Q: The target is a DUF2267 domain-containing protein from Halomonadaceae, with the sequence: MSDNGLEVFDRTLHTTHVWLDDVMQDTDASRQTAWHLLGTVLRNLRDCLPTSLTAHLGAQLPLLLRGAFFERWQPSEQPERTRHQETFLQRVDEEMAKTKQDIDPATATRAVFATLARHIDSGQVEKVKGSLHKELVALW

The starting nanobody, numbered sequentially along its chain, is: QVQLVESGGGLVQPRGSLRLSCAASGFKVSNYRMSWYRQAPGKEREMVSTIVSYKSSGNYSDSVKGRFTISRDNAKNTVYLHMNSLKPEDTAVYYCNAGRTGDGPWGQGTQVTVSS

Structure prediction before any mutation:
Amino acid sequence: MSDNGLEVFDRTLHTTHVWLDDVMQDTDASRQTAWHLLGTVLRNLRDCLPTSLTAHLGAQLPLLLRGAFFERWQPSEQPERTRHQETFLQRVDEEMAKTKQDIDPATATRAVFATLARHIDSGQVEKVKGSLHKELVALW
Amino acid sequence: QVQLVESGGGLVQPRGSLRLSCAASGFKVSNYRMSWYRQAPGKEREMVSTIVSYKSSGNYSDSVKGRFTISRDNAKNTVYLHMNSLKPEDTAVYYCNAGRTGDGPWGQGTQVTVSS
Repeated sequence: MSDNGLEVFDRTLHTTHVWLDDVMQDTDASRQTAWHLLGTVLRNLRDCLPTSLTAHLGAQLPLLLRGAFFERWQPSEQPERTRHQETFLQRVDEEMAKTKQDIDPATATRAVFATLARHIDSGQVEKVKGSLHKELVALW
Repeated sequence: QVQLVESGGGLVQPRGSLRLSCAASGFKVSNYRMSWYRQAPGKEREMVSTIVSYKSSGNYSDSVKGRFTISRDNAKNTVYLHMNSLKPEDTAVYYCNAGRTGDGPWGQGTQVTVSS
């Protein structure tokens, strides 16, 4: 990929690779699979959050992952107040099927949540967890 | 090194039962969708059952639904297929594999033969 000498491109890629590496380490997945896992879990998490909290979380994501986080966002349909763990994981699994990912959806979700916990402000993480059904918090 | 070893097959009479085992090494079965496949002579390998974290009771092909039960023991890193009410049509080599596409390594499988 051509850099064209713009440092924000290099920084964006570097920061994204740090998050990819975390997910790869936790799941034994390839880099491309880790990208799909991040996007899938983040978008499903987004849909469980109040709109203001989604915006606050998105502001702390690396630039490229922030773009993935907001893909196909329909804010008028959220939060899904009663999304239990099974429903959340089933939706993650269905989206992973579209990219032919073999990782168990609970493993993917735990890896992404752990990556958030490592890199996002701890106060923000606690606010996100506080807005979720307790069964989802158990994956953190 | 990823390895899957199937066992528990054999010759059985119609309406009999068998319990197949799939011992995994090099990865944790809890981290993947785990599936049983079977291949009868002259036929393509087909998925029989799959197990995933959010549905521990499993999913089944129509041909085995109600007769077969998939389970896993994460402490032993092993996946099981408990087969009841066996029919001659169930005669095949049975394999386990990780994931929905079967891209991982395959073992030698375990032969199940149901006498007619």

A: All structures and binding changes here come from computational prediction, not from laboratory measurement.

Q: What do p.Asn31Tyr and p.Gly99Arg do to the starting nanobody?

A: In CDR1, Asn31 hydrogen-bonds to the target's Thr107 and pairs backbones with Asp104. In CDR3, Gly99 grazes the target's Asp102. Predicted affinity falls sharply, so the start remains the running best. No reliable pose emerges, leaving the loss unexplained.

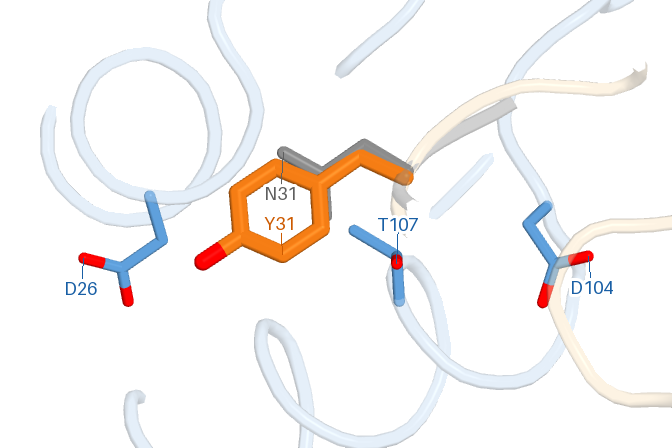
The p.Asn31Tyr edit is overlaid on the earlier pose near target Asp26, Asp104 and Thr107, with the old side chain gray, the new one orange and target residues blue. Only one of the repeated predictions is pictured each time, with dashes for its possible hydrogen bonds; only those that persist from model to model count as bonds in the text.

Q: What about p.Gly99Arg with p.Tyr32Met?

A: The binder's Tyr32 rests against Asp102 and Ile103 in a target loop, and Gly99 brushes Asp102. Predicted affinity increases, and both edits enter the running best. Met32 keeps the tyrosine's contacts, while Arg99 forms a salt bridge with Asp102. That charge pairing probably helps, perhaps with flexible methionine making room.

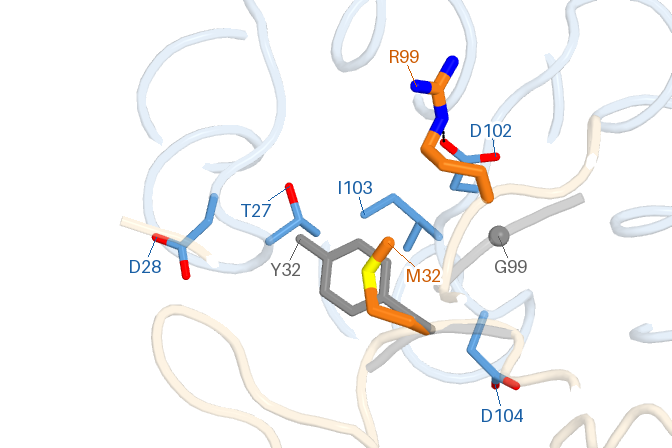
The edits p.Tyr32Met and p.Gly99Arg appear with target Asp102, Ile103 and Asp104.

Q: How do p.Val52Pro and p.Tyr54Lys fare in CDR2?

A: Val52 sits against the target's Pro105. Tyr54 lies across the target's Glu86, Leu89, Gln90, Asp93 and Pro105, hydrogen-bonding to Asp93. The pair is predicted to weaken binding greatly and is dropped. The pose is uncertain, but lysine may be a poor substitute for a broad ring, and proline may distort the backbone.

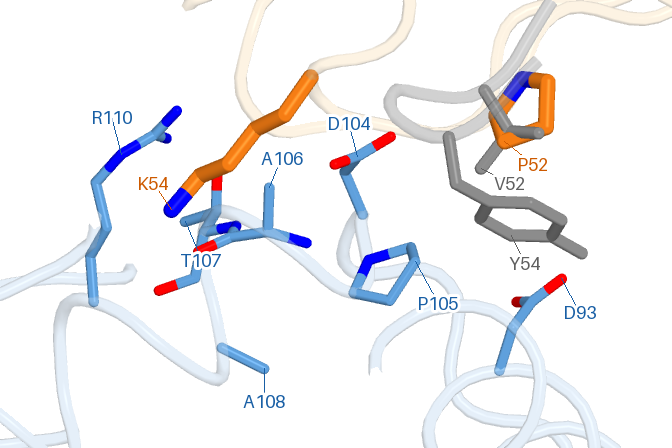
The edits p.Val52Pro and p.Tyr54Lys are overlaid on the earlier pose near target Asp93 and Pro105.

Q: And p.Met32Trp with p.Arg100Asn?

A: The binder's Met32 touches the target's Asp102 and Ile103. Its Arg100 forms a salt bridge with the target's Asp93, leans on Ala97, and hydrogen-bonds to Gln101's backbone and, through its own backbone, to Asp102. Predicted affinity decreases steeply, and neither edit stays. No dependable pose results. Asparagine lacks arginine's charge and reach, and tryptophan may be too bulky.

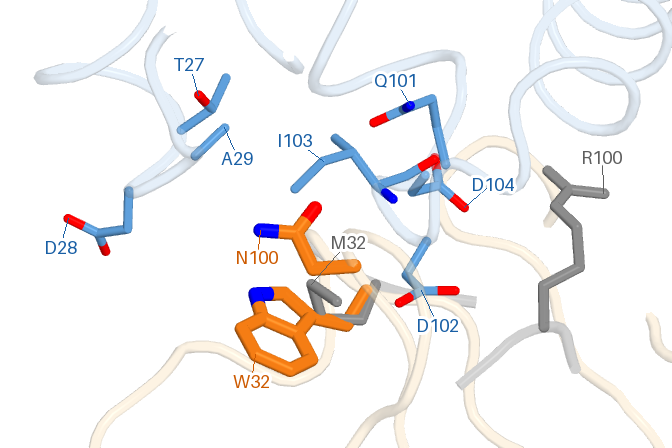
The edits p.Met32Trp and p.Arg100Asn are overlaid on the earlier pose near target Gln101, Asp102 and Ile103.

Q: What follows from p.Tyr54Gln and p.Arg100Pro?

A: The binder's Tyr54 and Arg100 both engage Asp93 on a target helix, by a hydrogen bond and a salt bridge respectively. Predicted affinity falls a long way, so the running best stands. The variant cannot be placed with confidence. Losing ring and charge together is a plausible cause, and proline also has no backbone NH to donate.

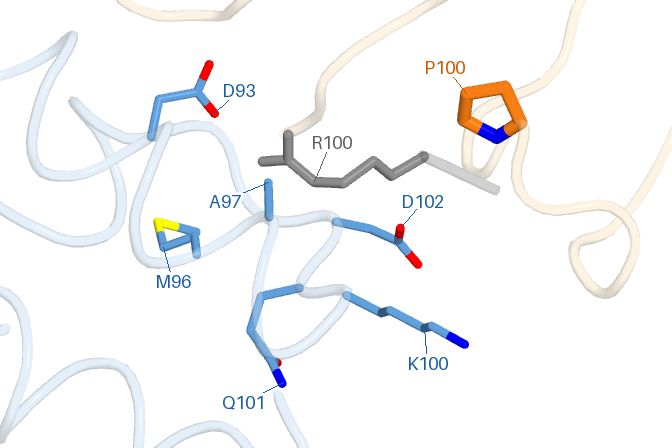
The p.Arg100Pro edit is overlaid on the earlier pose near target Asp93, Ala97 and Asp102.

Q: What happens with p.Asn31Gly and p.Ser53Pro?

A: The binder's Asn31 bonds to the target's Asp104 and Thr107. Its Ser53 hydrogen-bonds to Asp104 through both backbone and side chain, and to the backbone of the target's Ala106. These edits are predicted to weaken binding severely and are discarded. There is no trustworthy pose, though proline cannot supply serine's hydrogen bonds and glycine may loosen CDR1.

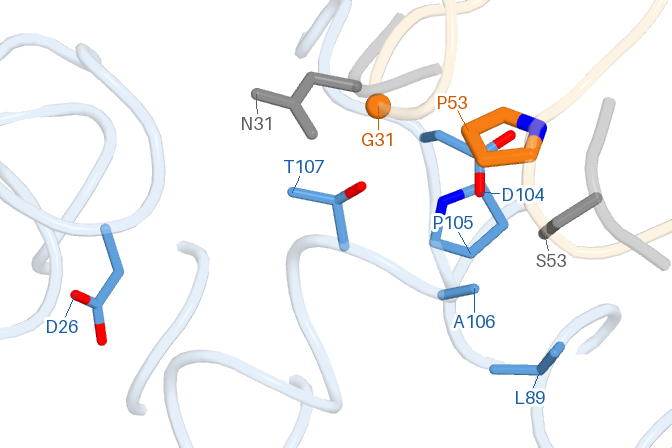
The edits p.Asn31Gly and p.Ser53Pro are overlaid on the earlier pose near target Asp104, Ala106 and Thr107.

Q: How does p.Asn31Tyr do alongside p.Lys55Leu?

A: The binder's Asn31 contacts the target's Asp104 and Thr107, while Lys55 in CDR2 has no lasting partner. Predicted affinity rises, and both edits are carried forward. Tyr31 keeps the backbone pairing with Asp104 and spreads over the target's Asp26, Thr27, Asp28 and Thr107. Leu55 makes no consistent contact, so the ring's wider reach is the likelier cause. Round one also combined Tyr31 with Arg99, but beside Tyr32 and with Lys55, which suggests that context matters.

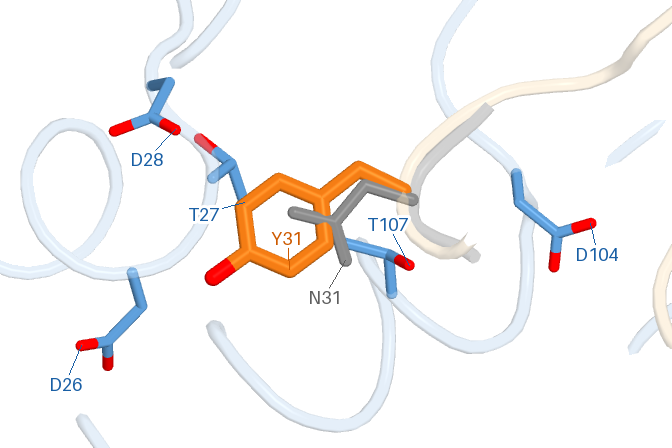
The p.Asn31Tyr edit is shown with target Asp26, Thr27, Asp28 and Thr107.

Q: What do p.Val52Ile and p.Ala98Val change?

A: The binder's Val52 meets the target's Pro105, and Ala98 in CDR3 skims Asp102. The pair is predicted to strengthen binding and joins the running best. Both new residues keep the same partners, perhaps fitting more snugly.

Elsewhere, the binder's Tyr31 gains a backbone hydrogen bond to the target's Thr107 as Ser30 loses one. Its Arg33 gives up a salt bridge with Asp93 and settles against Asp102, and its Arg72 loses a salt bridge with Asp104. These exchanges do not clearly explain the gain.

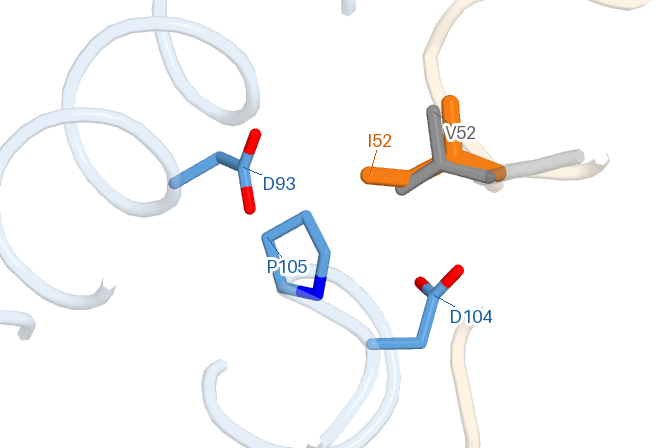
The p.Val52Ile edit is shown with target Asp93, Asp104 and Pro105.

Q: Where do p.Ile52Phe and p.Arg99His lead?

A: The binder's Ile52 presses on the target's Pro105, and Arg99 pairs with Asp102. Predicted affinity decreases sharply, and both edits are set aside. No convincing pose is found. Phenylalanine may crowd Pro105, while histidine, shorter and mostly neutral, is unlikely to sustain the salt bridge.

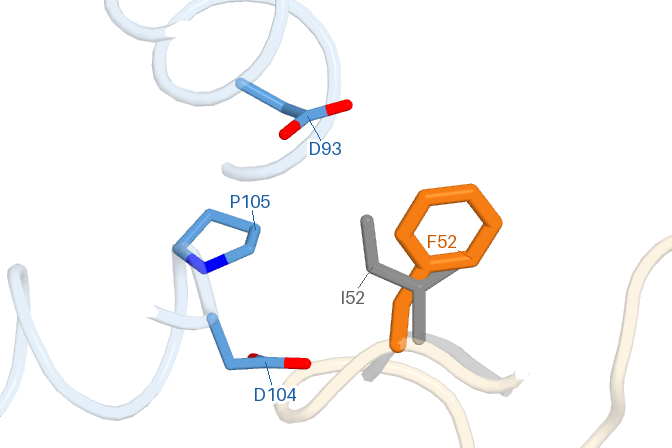
The p.Ile52Phe edit is overlaid on the earlier pose near target Asp93, Asp104 and Pro105.

Q: And p.Ile52Thr with p.Arg99Gln?

A: These replace the same binder contacts with the target's Pro105 and Asp102. A large fall in predicted affinity leaves the running best unchanged. Thr52 only grazes the target's Asp93 and Asp104, and Gln99 hardly reaches Asp102. The binder's Tyr31 also loses Asp26 and its bond to Thr107, although Arg33 regains Asp93. The neutral, polar replacements seem to supply neither the hydrophobic contact nor the charge.

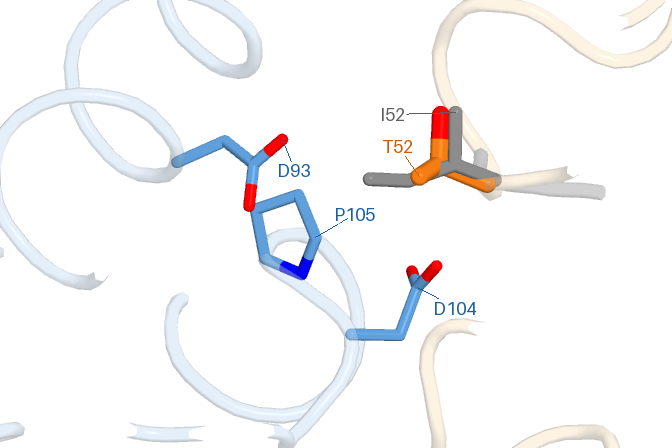
The p.Ile52Thr edit is shown with target Asp93, Asp104 and Pro105.

Q: What comes of p.Arg33Asn and p.Tyr54Asn?

A: Arg33 in CDR1 lies against the target's Asp102 and pairs backbones with it. The binder's Tyr54 covers the target helix from Glu86 to Asp93, plus Pro105. Predicted affinity falls heavily, so neither edit is kept. The pose is unreliable, but two short amides probably cover too little surface, and a positive charge disappears from an acidic site.

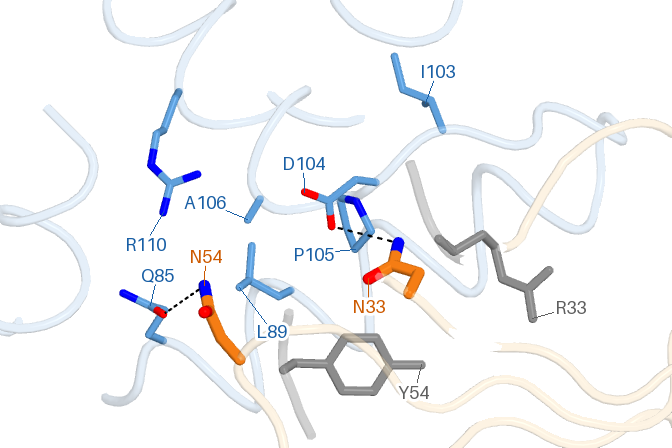
The edits p.Arg33Asn and p.Tyr54Asn appear with target Leu89, Asp104 and Pro105.

Q: How about p.Arg33Tyr and p.Ser53Asn?

A: The binder's Arg33 holds the target's Asp102, and Ser53 bonds to Asp104 and Ala106. Together the edits are predicted to weaken binding greatly and are left behind. Without a settled pose the cause is unclear, though tyrosine lacks the charge and asparagine may not fit serine's small space.

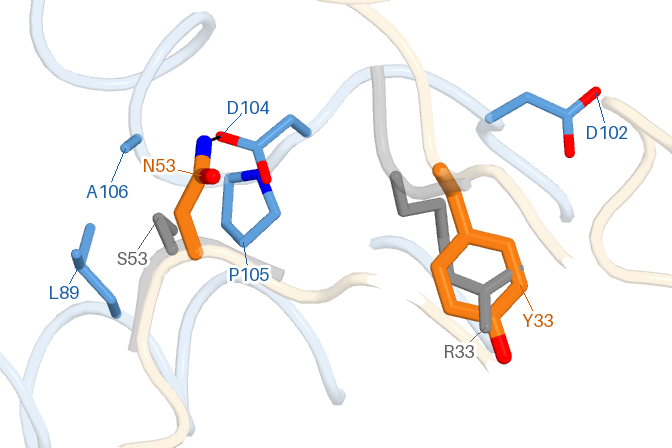
The edits p.Arg33Tyr and p.Ser53Asn appear with target Asp102, Asp104 and Ala106.

Q: What is the effect of p.Ser30Gly with p.Arg33Leu?

A: In CDR1, Ser30 lightly touches the target's Thr107, and Arg33 lies along Asp102. Predicted affinity decreases greatly, and the running best holds. Again the placement is uncertain. Three different neutral replacements for Arg33 now accompany large losses, suggesting that its charge matters, although each comes with a second edit.

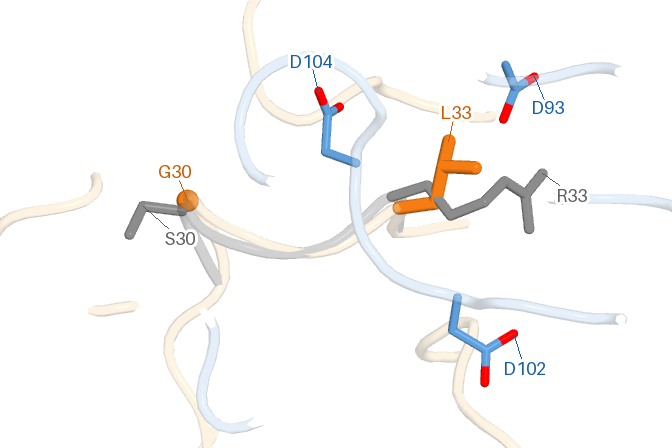
The edits p.Ser30Gly and p.Arg33Leu are overlaid on the earlier pose near target Asp93, Asp102 and Asp104.

Q: What do p.Tyr31Val and p.Arg99Gly do?

A: The binder's Tyr31 spans the target's Asp26 to Asp28 and bonds to Asp104 and Thr107, while Arg99 pairs with Asp102. Predicted affinity falls steeply, and both edits are dropped. Val31 keeps the Asp104 backbone pairing and touches Thr107 but misses Asp26 to Asp28, and Gly99 loses the salt bridge. The binder's Arg33 and Arg72 recover their bridges to Asp93 and Asp104, apparently without compensating.

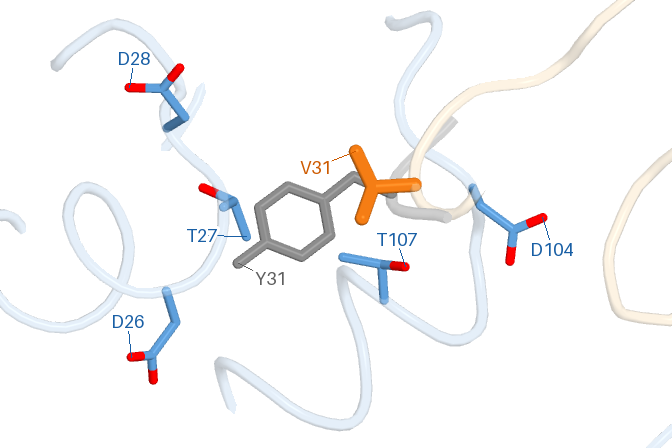
The p.Tyr31Val edit is shown with target Asp26, Thr27, Asp28 and Thr107.

Q: And p.Arg99Gly with p.Thr101Tyr?

A: In CDR3, Arg99 bridges to the target's Asp102, and Thr101 rests on the target's Lys100. This pair is predicted to weaken binding markedly and is not adopted. Gly99 scarcely touches Asp102, and Tyr101 finds no stable partner. The binder's Arg33 and Arg72 again recover their bridges. The lost Arg99 charge is the common thread with the previous round, though no edit isolates it.

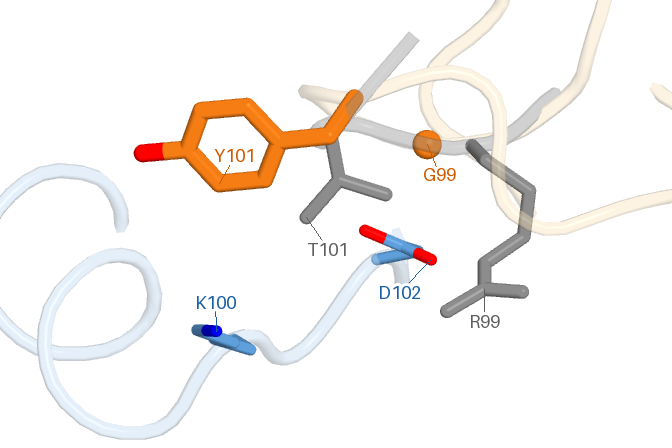
The edits p.Arg99Gly and p.Thr101Tyr appear with target Lys100 and Asp102.

Q: What happens with p.Tyr31Phe and p.Val98Ile?

A: The binder's Tyr31 covers the target's Asp26 to Asp28 and Thr107, and Val98 brushes Asp102. Predicted affinity decreases, less than in the other losses, and neither edit stays. Phe31 retains the packing and the Asp104 pairing but loses the backbone bond to Thr107, while Ile98 still only brushes Asp102. Tyrosine's hydroxyl may suit this polar patch, or isoleucine may nudge the loops.

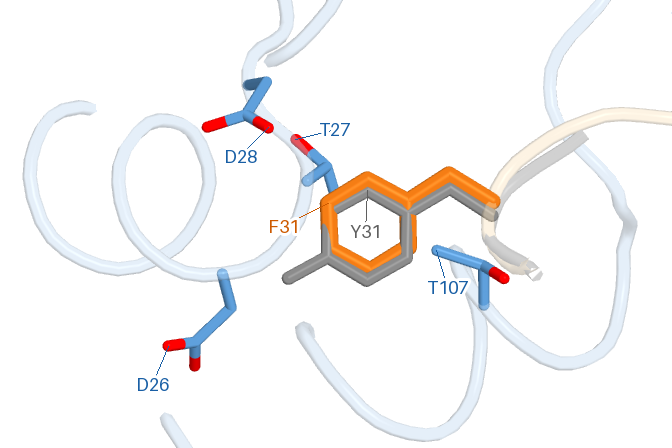
The p.Tyr31Phe edit is shown with target Asp26, Thr27, Asp28 and Thr107.

Q: Which design comes out best overall?

A: The one from round eight, carrying p.Asn31Tyr, p.Tyr32Met, p.Val52Ile, p.Lys55Leu, p.Ala98Val and p.Gly99Arg. Its predicted affinity is far above the start's, and its interface is confidently modelled.

Its sequence is: QVQLVESGGGLVQPRGSLRLSCAASGFKVSYMRMSWYRQAPGKEREMVSTIISYLSSGNYSDSVKGRFTISRDNAKNTVYLHMNSLKPEDTAVYYCNVRRTGDGPWGQGTQVTVSS

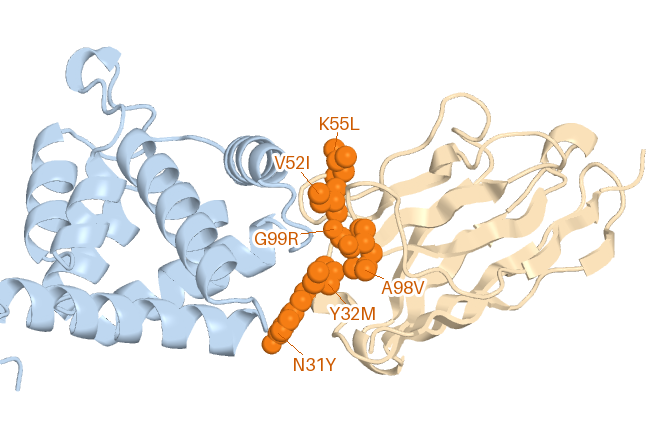
The whole final complex shows the target in pale blue and the binder in pale orange, with side chains that differ from the start as orange spheres.

Q: What does this target want from a binder?

A: The predictions favor positive charge and backbone hydrogen bonds along its acidic surface. The binder's Arg99 and Arg100 form salt bridges with the target's Asp102 and Asp93, while Arg33 and Tyr31 pair backbones with Asp102 and Asp104. A small hydroxyl side chain at binder position 53 also serves Asp104.

Around that core, they favor tyrosine at binder position 31 to reach the target's Asp26 to Asp28, and at 54 to cover the helix around Leu89. Medium hydrophobic side chains suit position 32, against the target's Ile103, and 52, against Pro105.

They disfavor neutralizing the three arginines, replacing Tyr54, putting proline at binder positions 52, 53 or 100, and placing tryptophan at 32 or phenylalanine at 52. Because every round pairs two edits, these preferences are inferences from combinations.